# Side-chain changes in a minibinder for a DUF5678 protein

The target is a DUF5678 domain-containing protein from Clostridium gasigenes, or possibly one domain of it. Its site combines β-strands with neighboring loops and presents both hydrophobic and charged side chains. The binder is an 81-residue minibinder that meets this surface with three helices.

Target sequence: MWVRVQNKEILIDAKFIFINRGITKKSKGIIRASAINSVEETIIGQYESMEEAKIVFEDIQSNIADGKRLYIMP

Starting binder sequence: SNEEDVRELIDYAKKFLAGEIDSSDAQLNVFVLVSQAIQVADNMGNRELKEKLRKLRRELKAGRDPREVAEETLKVLKELQ

Predicted starting complex, target first:
Amino acid sequence: MWVRVQNKEILIDAKFIFINRGITKKSKGIIRASAINSVEETIIGQYESMEEAKIVFEDIQSNIADGKRLYIMP
Amino acid sequence: SNEEDVRELIDYAKKFLAGEIDSSDAQLNVFVLVSQAIQVADNMGNRELKEKLRKLRRELKAGRDPREVAEETLKVLKELQ
């Protein structure tokens, strides 16, 4: 699925999508992904809490299940 | 602010190196540290330090010692201050 990186004009065709606890106060929840033809992983979204990040992660999952081809990171 | 983020990442890196972070997955912990440092360097428009951090992240994925990567990341974060 193609993903638009949060607050950036960057699209990646995401192969793997991960959620992790972040370090900084404004990014306690992070979502990262690797592109299909890249070994490099990047942060595609940062959220103030793991709760917020988990809601977004589950929304990505729902969009994949619905056959959506593009997800815009909130 | 970018300055607050840099301070928080510096503090985390120091605690990691001092053994004060529960390190059941040291590689993942340092990967997150470097990845957030890259994001901050990018937000600050610092292309040179962003690329140094991206190289460190690639080296970590290639199996470089997480402690060595954390040490070099801390050095770059101090340059961002």
């Amino acid at each position: 699925m193609w993903v638009r990186v949060q607050n950036k004009e960057i699209l990646i065709d995401a192969k793997f999508i991960f959620i992790n606890r972040g370090i900084t106060k404004k990014s306690k929840g992070i979502i990262r992904a690797s592109a299909i033809n890249s070994v490099e992983e990047t942060i595609i979204g940062q959220y103030e809490s793991m709760e917020e990040a988990k809601i977004v992660f589950e929304d990505i999952q729902s969009n994949i299940a619905d056959g959506k081809r593009l997800y815009i990171m909130p | 602010s970018n300055e607050e983020d840099v301070r928080e990442l510096i503090d985390y890196a120091k605690k990691f190196l001092a053994g004060e972070i529960d390190s059941s997955d040291a590689q993942l912990n340092v990967f997150v540290l470097v990845s957030q440092a890259i994001q901050v360097a990018d937000n600050m428009g610092n292309r040179e330090l962003k690329e140094k951090l991206r190289k460190l992240r690639r080296e970590l994925k290639a199996g470089r010692d997480p402690r060595e990567v954390a040490e070099e990341t801390l050095k770059v974060l101090k340059e961002l201050q």

All structures and effects described here come from computation, and none was measured in an experiment. Each trial is compared with the reference, the best design up to that point.

## Trial 1: Q36A and R57E

What happens when the binder takes alanine at position 36 and glutamate at 57?

Prediction: The variant ranks lower than the start. In helix 2, Gln36 hydrogen-bonds to the backbone of target Ile23, which alanine cannot do. In helix 3, Arg57 pairs with target Glu40 and bonds to the Glu41 backbone, and glutamate keeps neither link. Either change could be responsible.

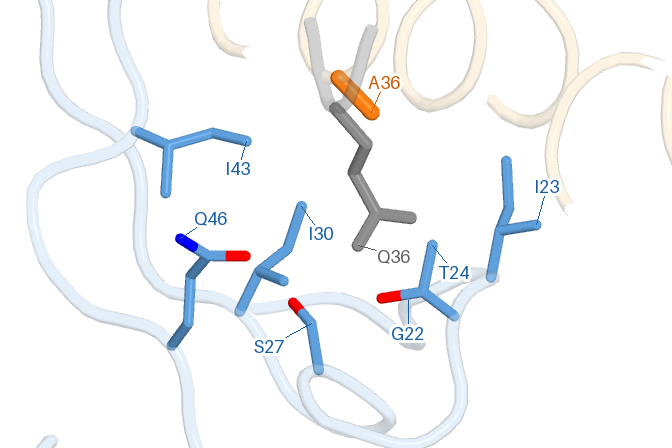
Q36A beside target Gly22, Ile23 and Ile43, with the old side chain gray, the new one orange and target residues blue. Throughout, dashed lines are the polar contacts of just the one model drawn; the text counts only contacts that most of the models share.

## Trial 2: Y12R

How does arginine compare with Tyr12 in binder helix 1?

Prediction: Y12R gives a far poorer predicted binder. The tyrosine ring rests on target Ile23, a hydrophobic partner that probably suits a charged group less well. The variant cannot be placed reliably, so its contacts are unknown.

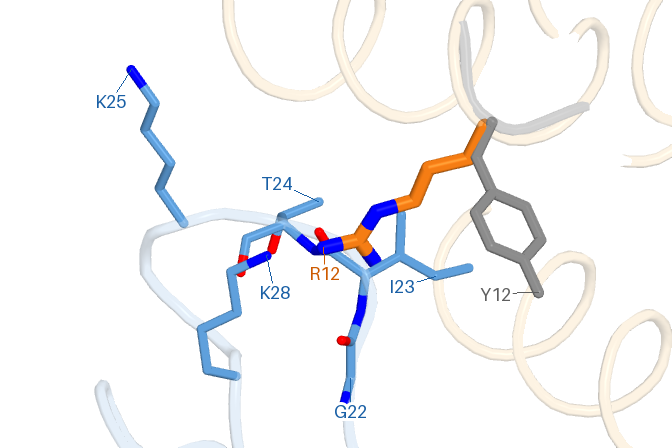
Y12R near target Ile23, with the variant laid onto the reference's pose.

## Trial 3: L9V and S35A

What follows from shortening both binder Leu9 and Ser35?

Prediction: The predicted effect is strongly negative. Leu9, in helix 1, lies against target Ile23 and Thr24, which valine hardly reaches. Ala35, in helix 2, keeps serine's contact with target Ile43. This points toward lost packing at position 9, although the changes are not separated.

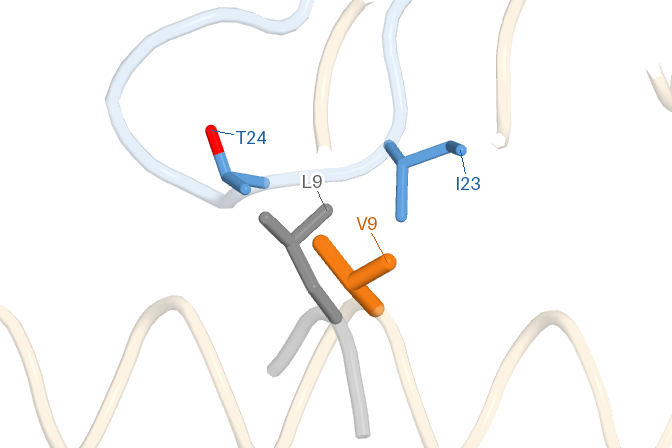
L9V beside target Ile23 and Thr24.

## Trial 4: E8W

What does tryptophan do in place of binder Glu8?

Prediction: E8W ranks about level with the reference and is not kept. This helix 1 position still touches target Thr24 and Lys25, but trades a hydrogen bond to the Lys25 backbone for contact with Lys28. The gain and loss may cancel.

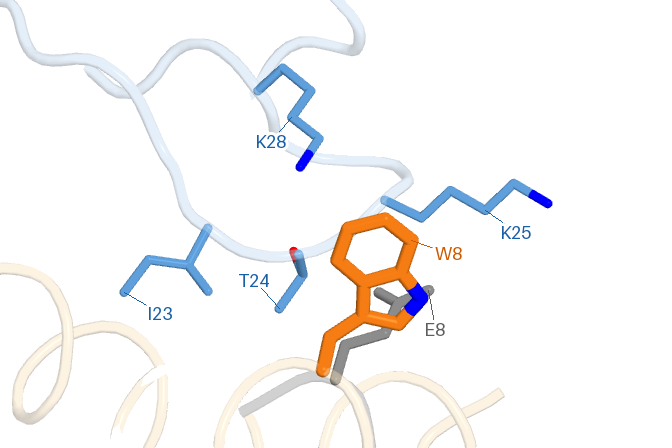
E8W with target Thr24, Lys25 and Lys28.

## Trial 5: R57Q

How does the binder fare with neutral glutamine replacing Arg57?

Prediction: R57Q ranks higher and becomes the reference. Glutamine gives up the salt bridge to target Glu40 but keeps the hydrogen bond to the Glu41 backbone, while binder Gln36 gains contact with target Ile43. The backbone bond seems to matter more here than the charge.

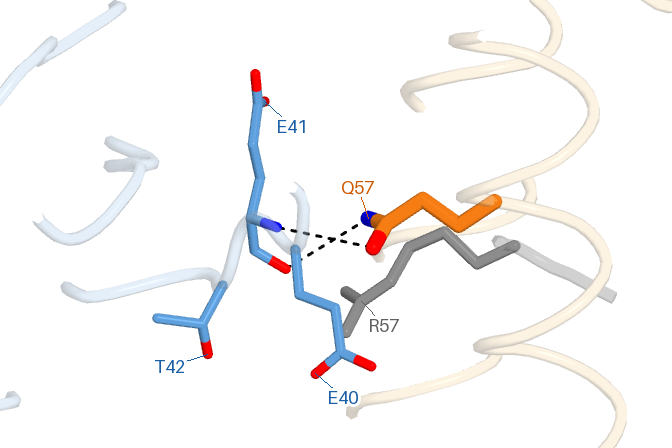
R57Q beside target Glu40 and Glu41.

## Trial 6: V32L and Q36F

What if binder helix 2 carries leucine at 32 and phenylalanine at 36?

Prediction: This pair ranks far lower. Leucine touches target Asn20 and Ile23 just as valine does. Phenylalanine packs broadly but cannot make glutamine's hydrogen bonds to target Thr24 and the Ile23 backbone, and binder Asp5 and Leu9 lose touch with Thr24. A disturbed fit against this loop is a plausible cause.

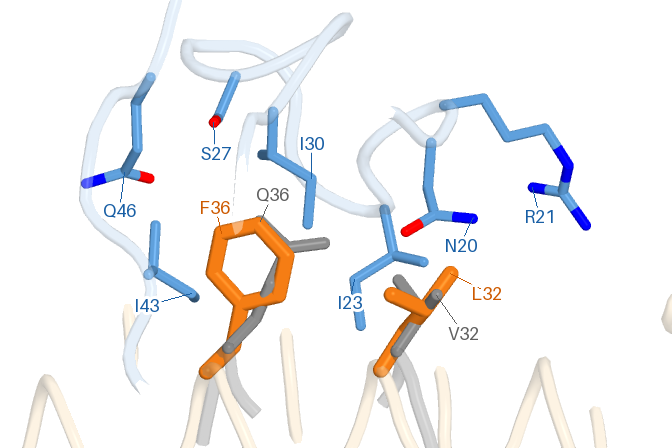
Q36F and V32L among target Asn20, Ile23, Ile30 and Ile43.

## Trial 7: L9Y

How is tyrosine received in place of binder Leu9?

Prediction: L9Y has a large negative predicted effect. Leucine fits against target Ile23 and Thr24, whereas the variant yields no trustworthy model of the complex. The ring may be too bulky, but no contacts are available to confirm that.

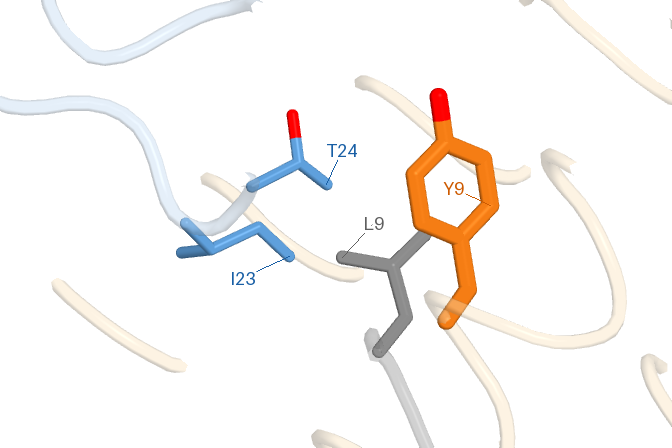
L9Y near target Ile23 and Thr24.

## Trial 8: L28T and R54Y

What comes of threonine at binder position 28 with tyrosine at 54?

Prediction: The ranking hardly moves, and the reference stays. Position 28, in helix 2, only grazes the target with either residue. In helix 3, Tyr54 replaces a salt bridge to target Glu40 with packing against it, and binder Gln57 adds contact with target Glu41, perhaps compensating.

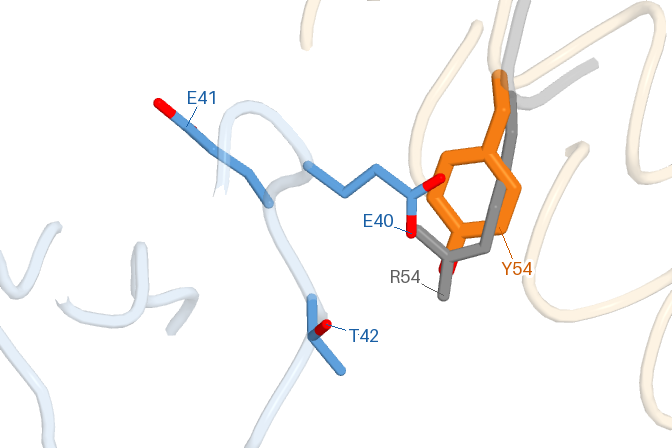
R54Y beside target Glu40, Glu41 and Thr42.

## Trial 9: Q36E

Does it matter whether binder position 36 is an amide or an acid?

Prediction: Q36E is about neutral and is not carried forward. Glutamate packs less widely but preserves the hydrogen bonds to target Thr24 and the Ile23 backbone, adding one to Ser27. Its similar shape and ability to accept hydrogen bonds probably let it stand in for glutamine.

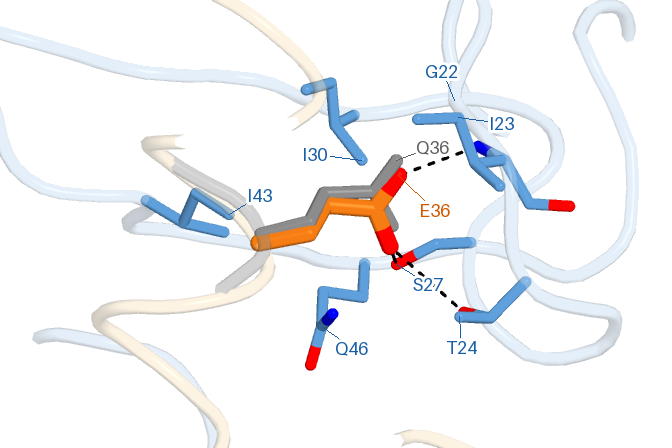
Q36E with target Ile23, Thr24 and Ser27.

## Trial 10: K61Y

What is the effect of exchanging Lys61, in binder helix 3, for tyrosine?

Prediction: K61Y makes a poorer predicted binder. Lysine forms a salt bridge with target Glu41 and a hydrogen bond to the Val39 backbone, while tyrosine merely leans on Val39. Packing apparently does not replace those polar links to the acidic loop.

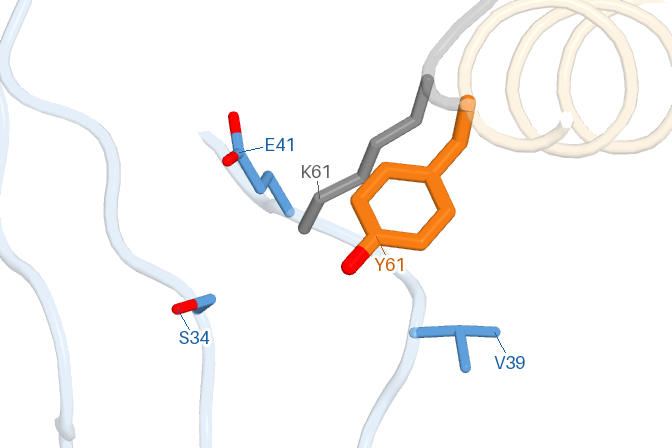
K61Y beside target Val39 and Glu41.

## Trial 11: D5E and F31Y

What happens when binder Asp5 lengthens to glutamate and Phe31 gains a hydroxyl?

Prediction: Together they leave the ranking much as it is, and neither is kept. Glu5, in helix 1, touches target Thr24 as aspartate does. Tyr31, in helix 2, retains packing against target Arg32 and Glu41 and adds a hydrogen bond to Glu41, while binder Gln36 loses contact with target Ile43.

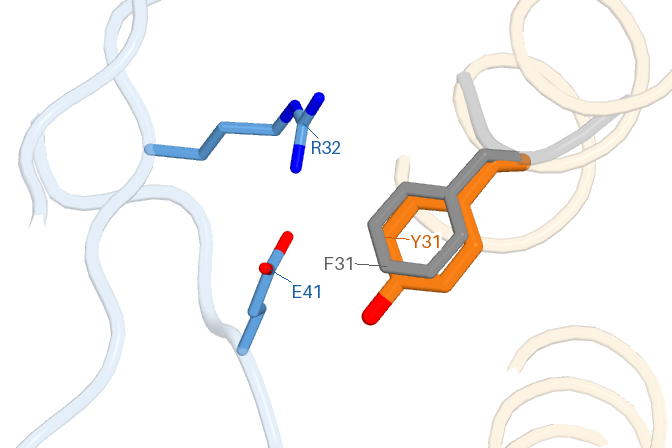
F31Y with target Arg32 and Glu41.

## Trial 12: E4K

How does a charge reversal at binder Glu4 play out?

Prediction: E4K makes no appreciable difference, so the reference stands. Glutamate only brushes target Lys26, and lysine finds no consistent partner. This early part of helix 1 is probably too peripheral for its charge to count.

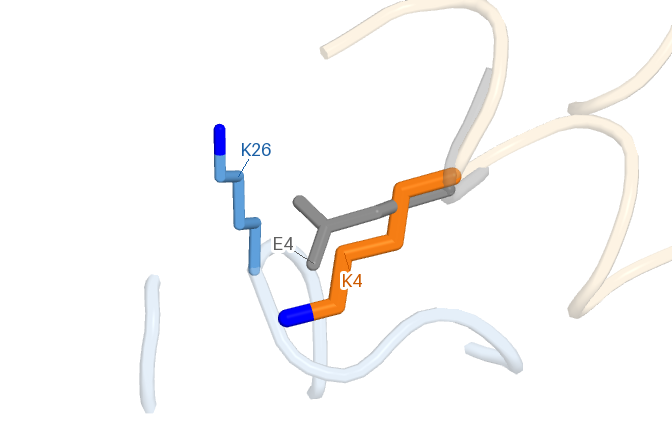
E4K near target Lys26.

## Trial 13: E8W

What does tryptophan at binder position 8 do with Gln57 now present?

Prediction: E8W again ranks about the same and is set aside. The ring reaches target Lys28 at the cost of the bond to the Lys25 backbone. New links from binder Glu4 to target Lys25 and binder Gln36 to target Gln46 bring no clear advantage.

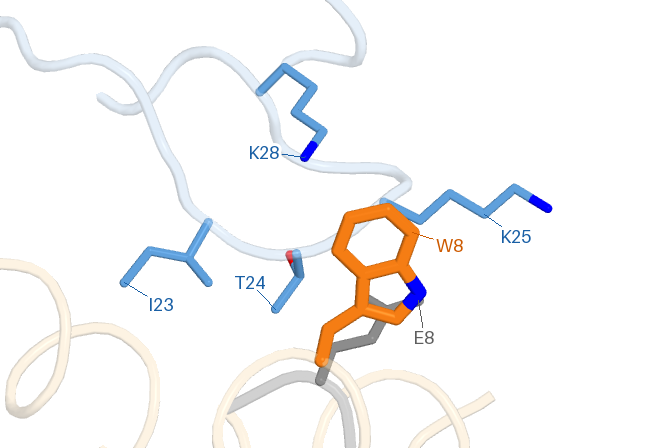
E8W beside target Thr24, Lys25 and Lys28.

## Trial 14: D5M and Y12E

What if binder helix 1 takes methionine at 5 and glutamate at 12?

Prediction: The result is a much poorer predicted binder. The positions still touch target Thr24 and Ile23, respectively, but binder Gln36 loses its bond to Thr24 and its contact with target Ile43. As with Y12R, replacing a ring with a charge beside Ile23 may be costly, though D5M could contribute.

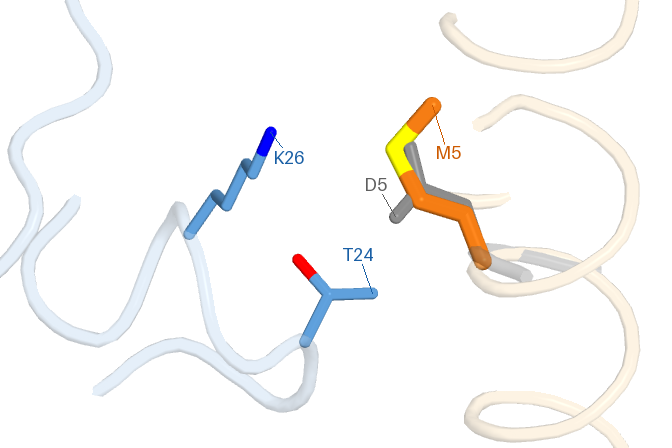
D5M near target Thr24 and Lys26.

## Trial 15: V32M and Q39N

How do methionine at 32 and asparagine at 39 affect binder helix 2?

Prediction: The predicted effect is positive, and both changes enter the reference. Met32 lies against target Asn20 and Ile30, where valine meets Asn20 and Ile23. Asn39 settles onto target Ile43, which Gln39 only skims, as binder Ser35 and Gln36 lose that contact. The rearranged packing may fit the strands better, but neither change can be credited alone.

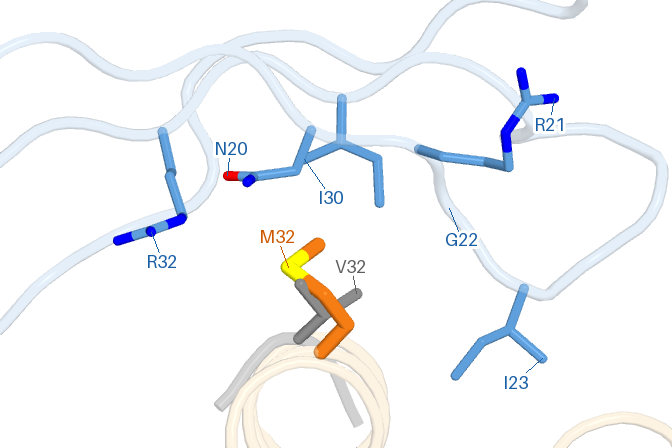
V32M among target Asn20, Ile23 and Ile30.

## Trial 16: F31W and N39F

What results from tryptophan at binder position 31 and phenylalanine at 39?

Prediction: The design ranks far lower. Trp31 contacts and hydrogen-bonds to target Glu41 instead of resting on Arg32, and binder Lys61 loses its salt bridge to that glutamate. Phe39 spreads from target Ile43 to Lys8 and Gln46. The added bulk may crowd the interface despite the wider contact.

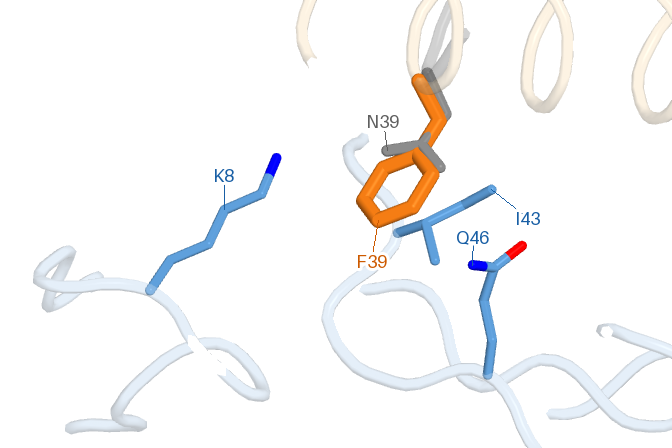
N39F with target Lys8, Ile43 and Gln46.

## Trial 17: F31S

How does a small serine compare with binder Phe31?

Prediction: F31S gives a better predicted binder, which becomes the reference. A hydrogen bond to target Arg32 replaces the ring's packing there. Binder Met32 now touches that arginine, and binder Ser35 bonds to it while regaining target Ile43. Removing the ring plausibly lets Arg32 settle among polar partners on helix 2.

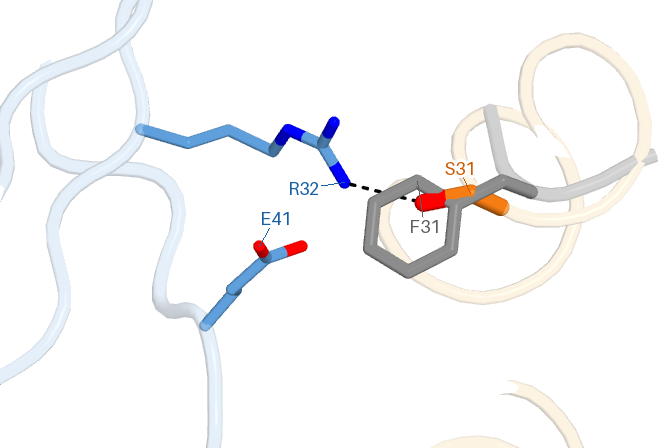
F31S beside target Arg32 and Glu41.

## Trial 18: N39E

What does glutamate do in place of binder Asn39?

Prediction: N39E leaves the rank essentially unchanged and is not adopted. It maintains contact with target Ile43 and adds a salt bridge to Lys8. The contacts do not explain why this brings no benefit.

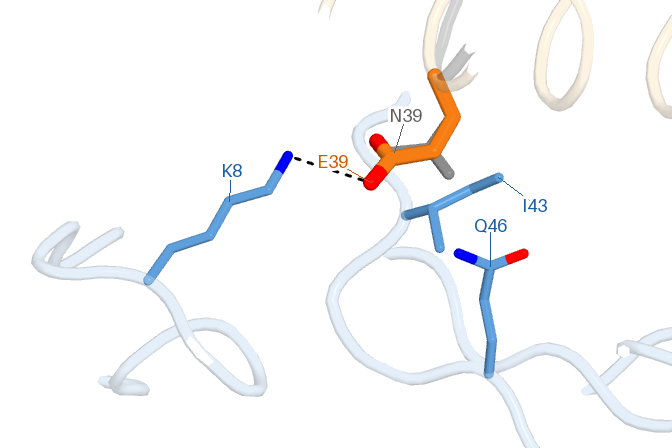
N39E near target Lys8 and Ile43.

## Trial 19: Q36F

How does phenylalanine at binder position 36 fare as a single change?

Prediction: Q36F ranks far lower. The ring touches more of the target but forfeits the hydrogen bonds to Thr24 and the Ile23 backbone. Binder Leu9, Met32 and Leu33 also lose contact with target Thr24, Arg32 and Ile23, respectively. Since glutamate is tolerated, this position appears to need a slender hydrogen-bonding side chain.

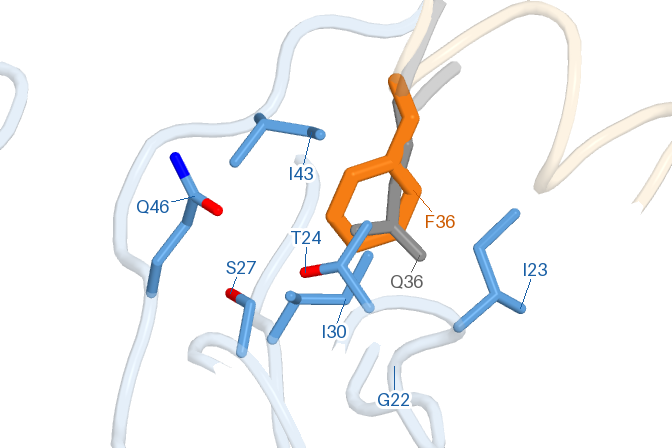
Q36F among target Ile23, Thr24, Ile30 and Ile43.

## What the target asks of a binder

The best design overall comes from trial 17. It carries F31S, V32M, Q39N and R57Q and ranks far higher than the start.

Final binder sequence: SNEEDVRELIDYAKKFLAGEIDSSDAQLNVSMLVSQAINVADNMGNRELKEKLRKLQRELKAGRDPREVAEETLKVLKELQ

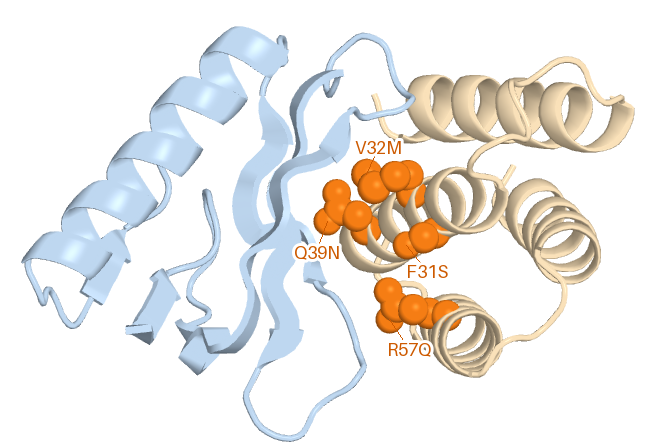
The final complex, with the target pale blue, the binder pale orange and side chains that differ from the start as orange spheres.

At the target's Ile23–Thr24 loop, the predictions favor binder Leu9 and Tyr12 for packing, with glutamine or glutamate at 36 for hydrogen bonds. Designs that resize position 9, put a charge at 12 or place phenylalanine at 36 all rank far lower, some with a second change present.

Across the strands, they favor a small polar binder Ser31 that shares target Arg32 with binder Ser35, along with the Met32 and Asn39 pair against target Ile30 and Ile43. Tryptophan at 31 combined with phenylalanine at 39 is disfavored.

At the target's acidic Glu40–Glu41 loop, they favor lysine over tyrosine at binder position 61 and a backbone-bonding glutamine at 57, while binder Arg54 and Arg58 supply salt bridges. Binder positions 4, 8, 28 and 54 tolerate the changes tried. Throughout, extra contact does little for predicted binding when it displaces well-placed hydrogen bonds.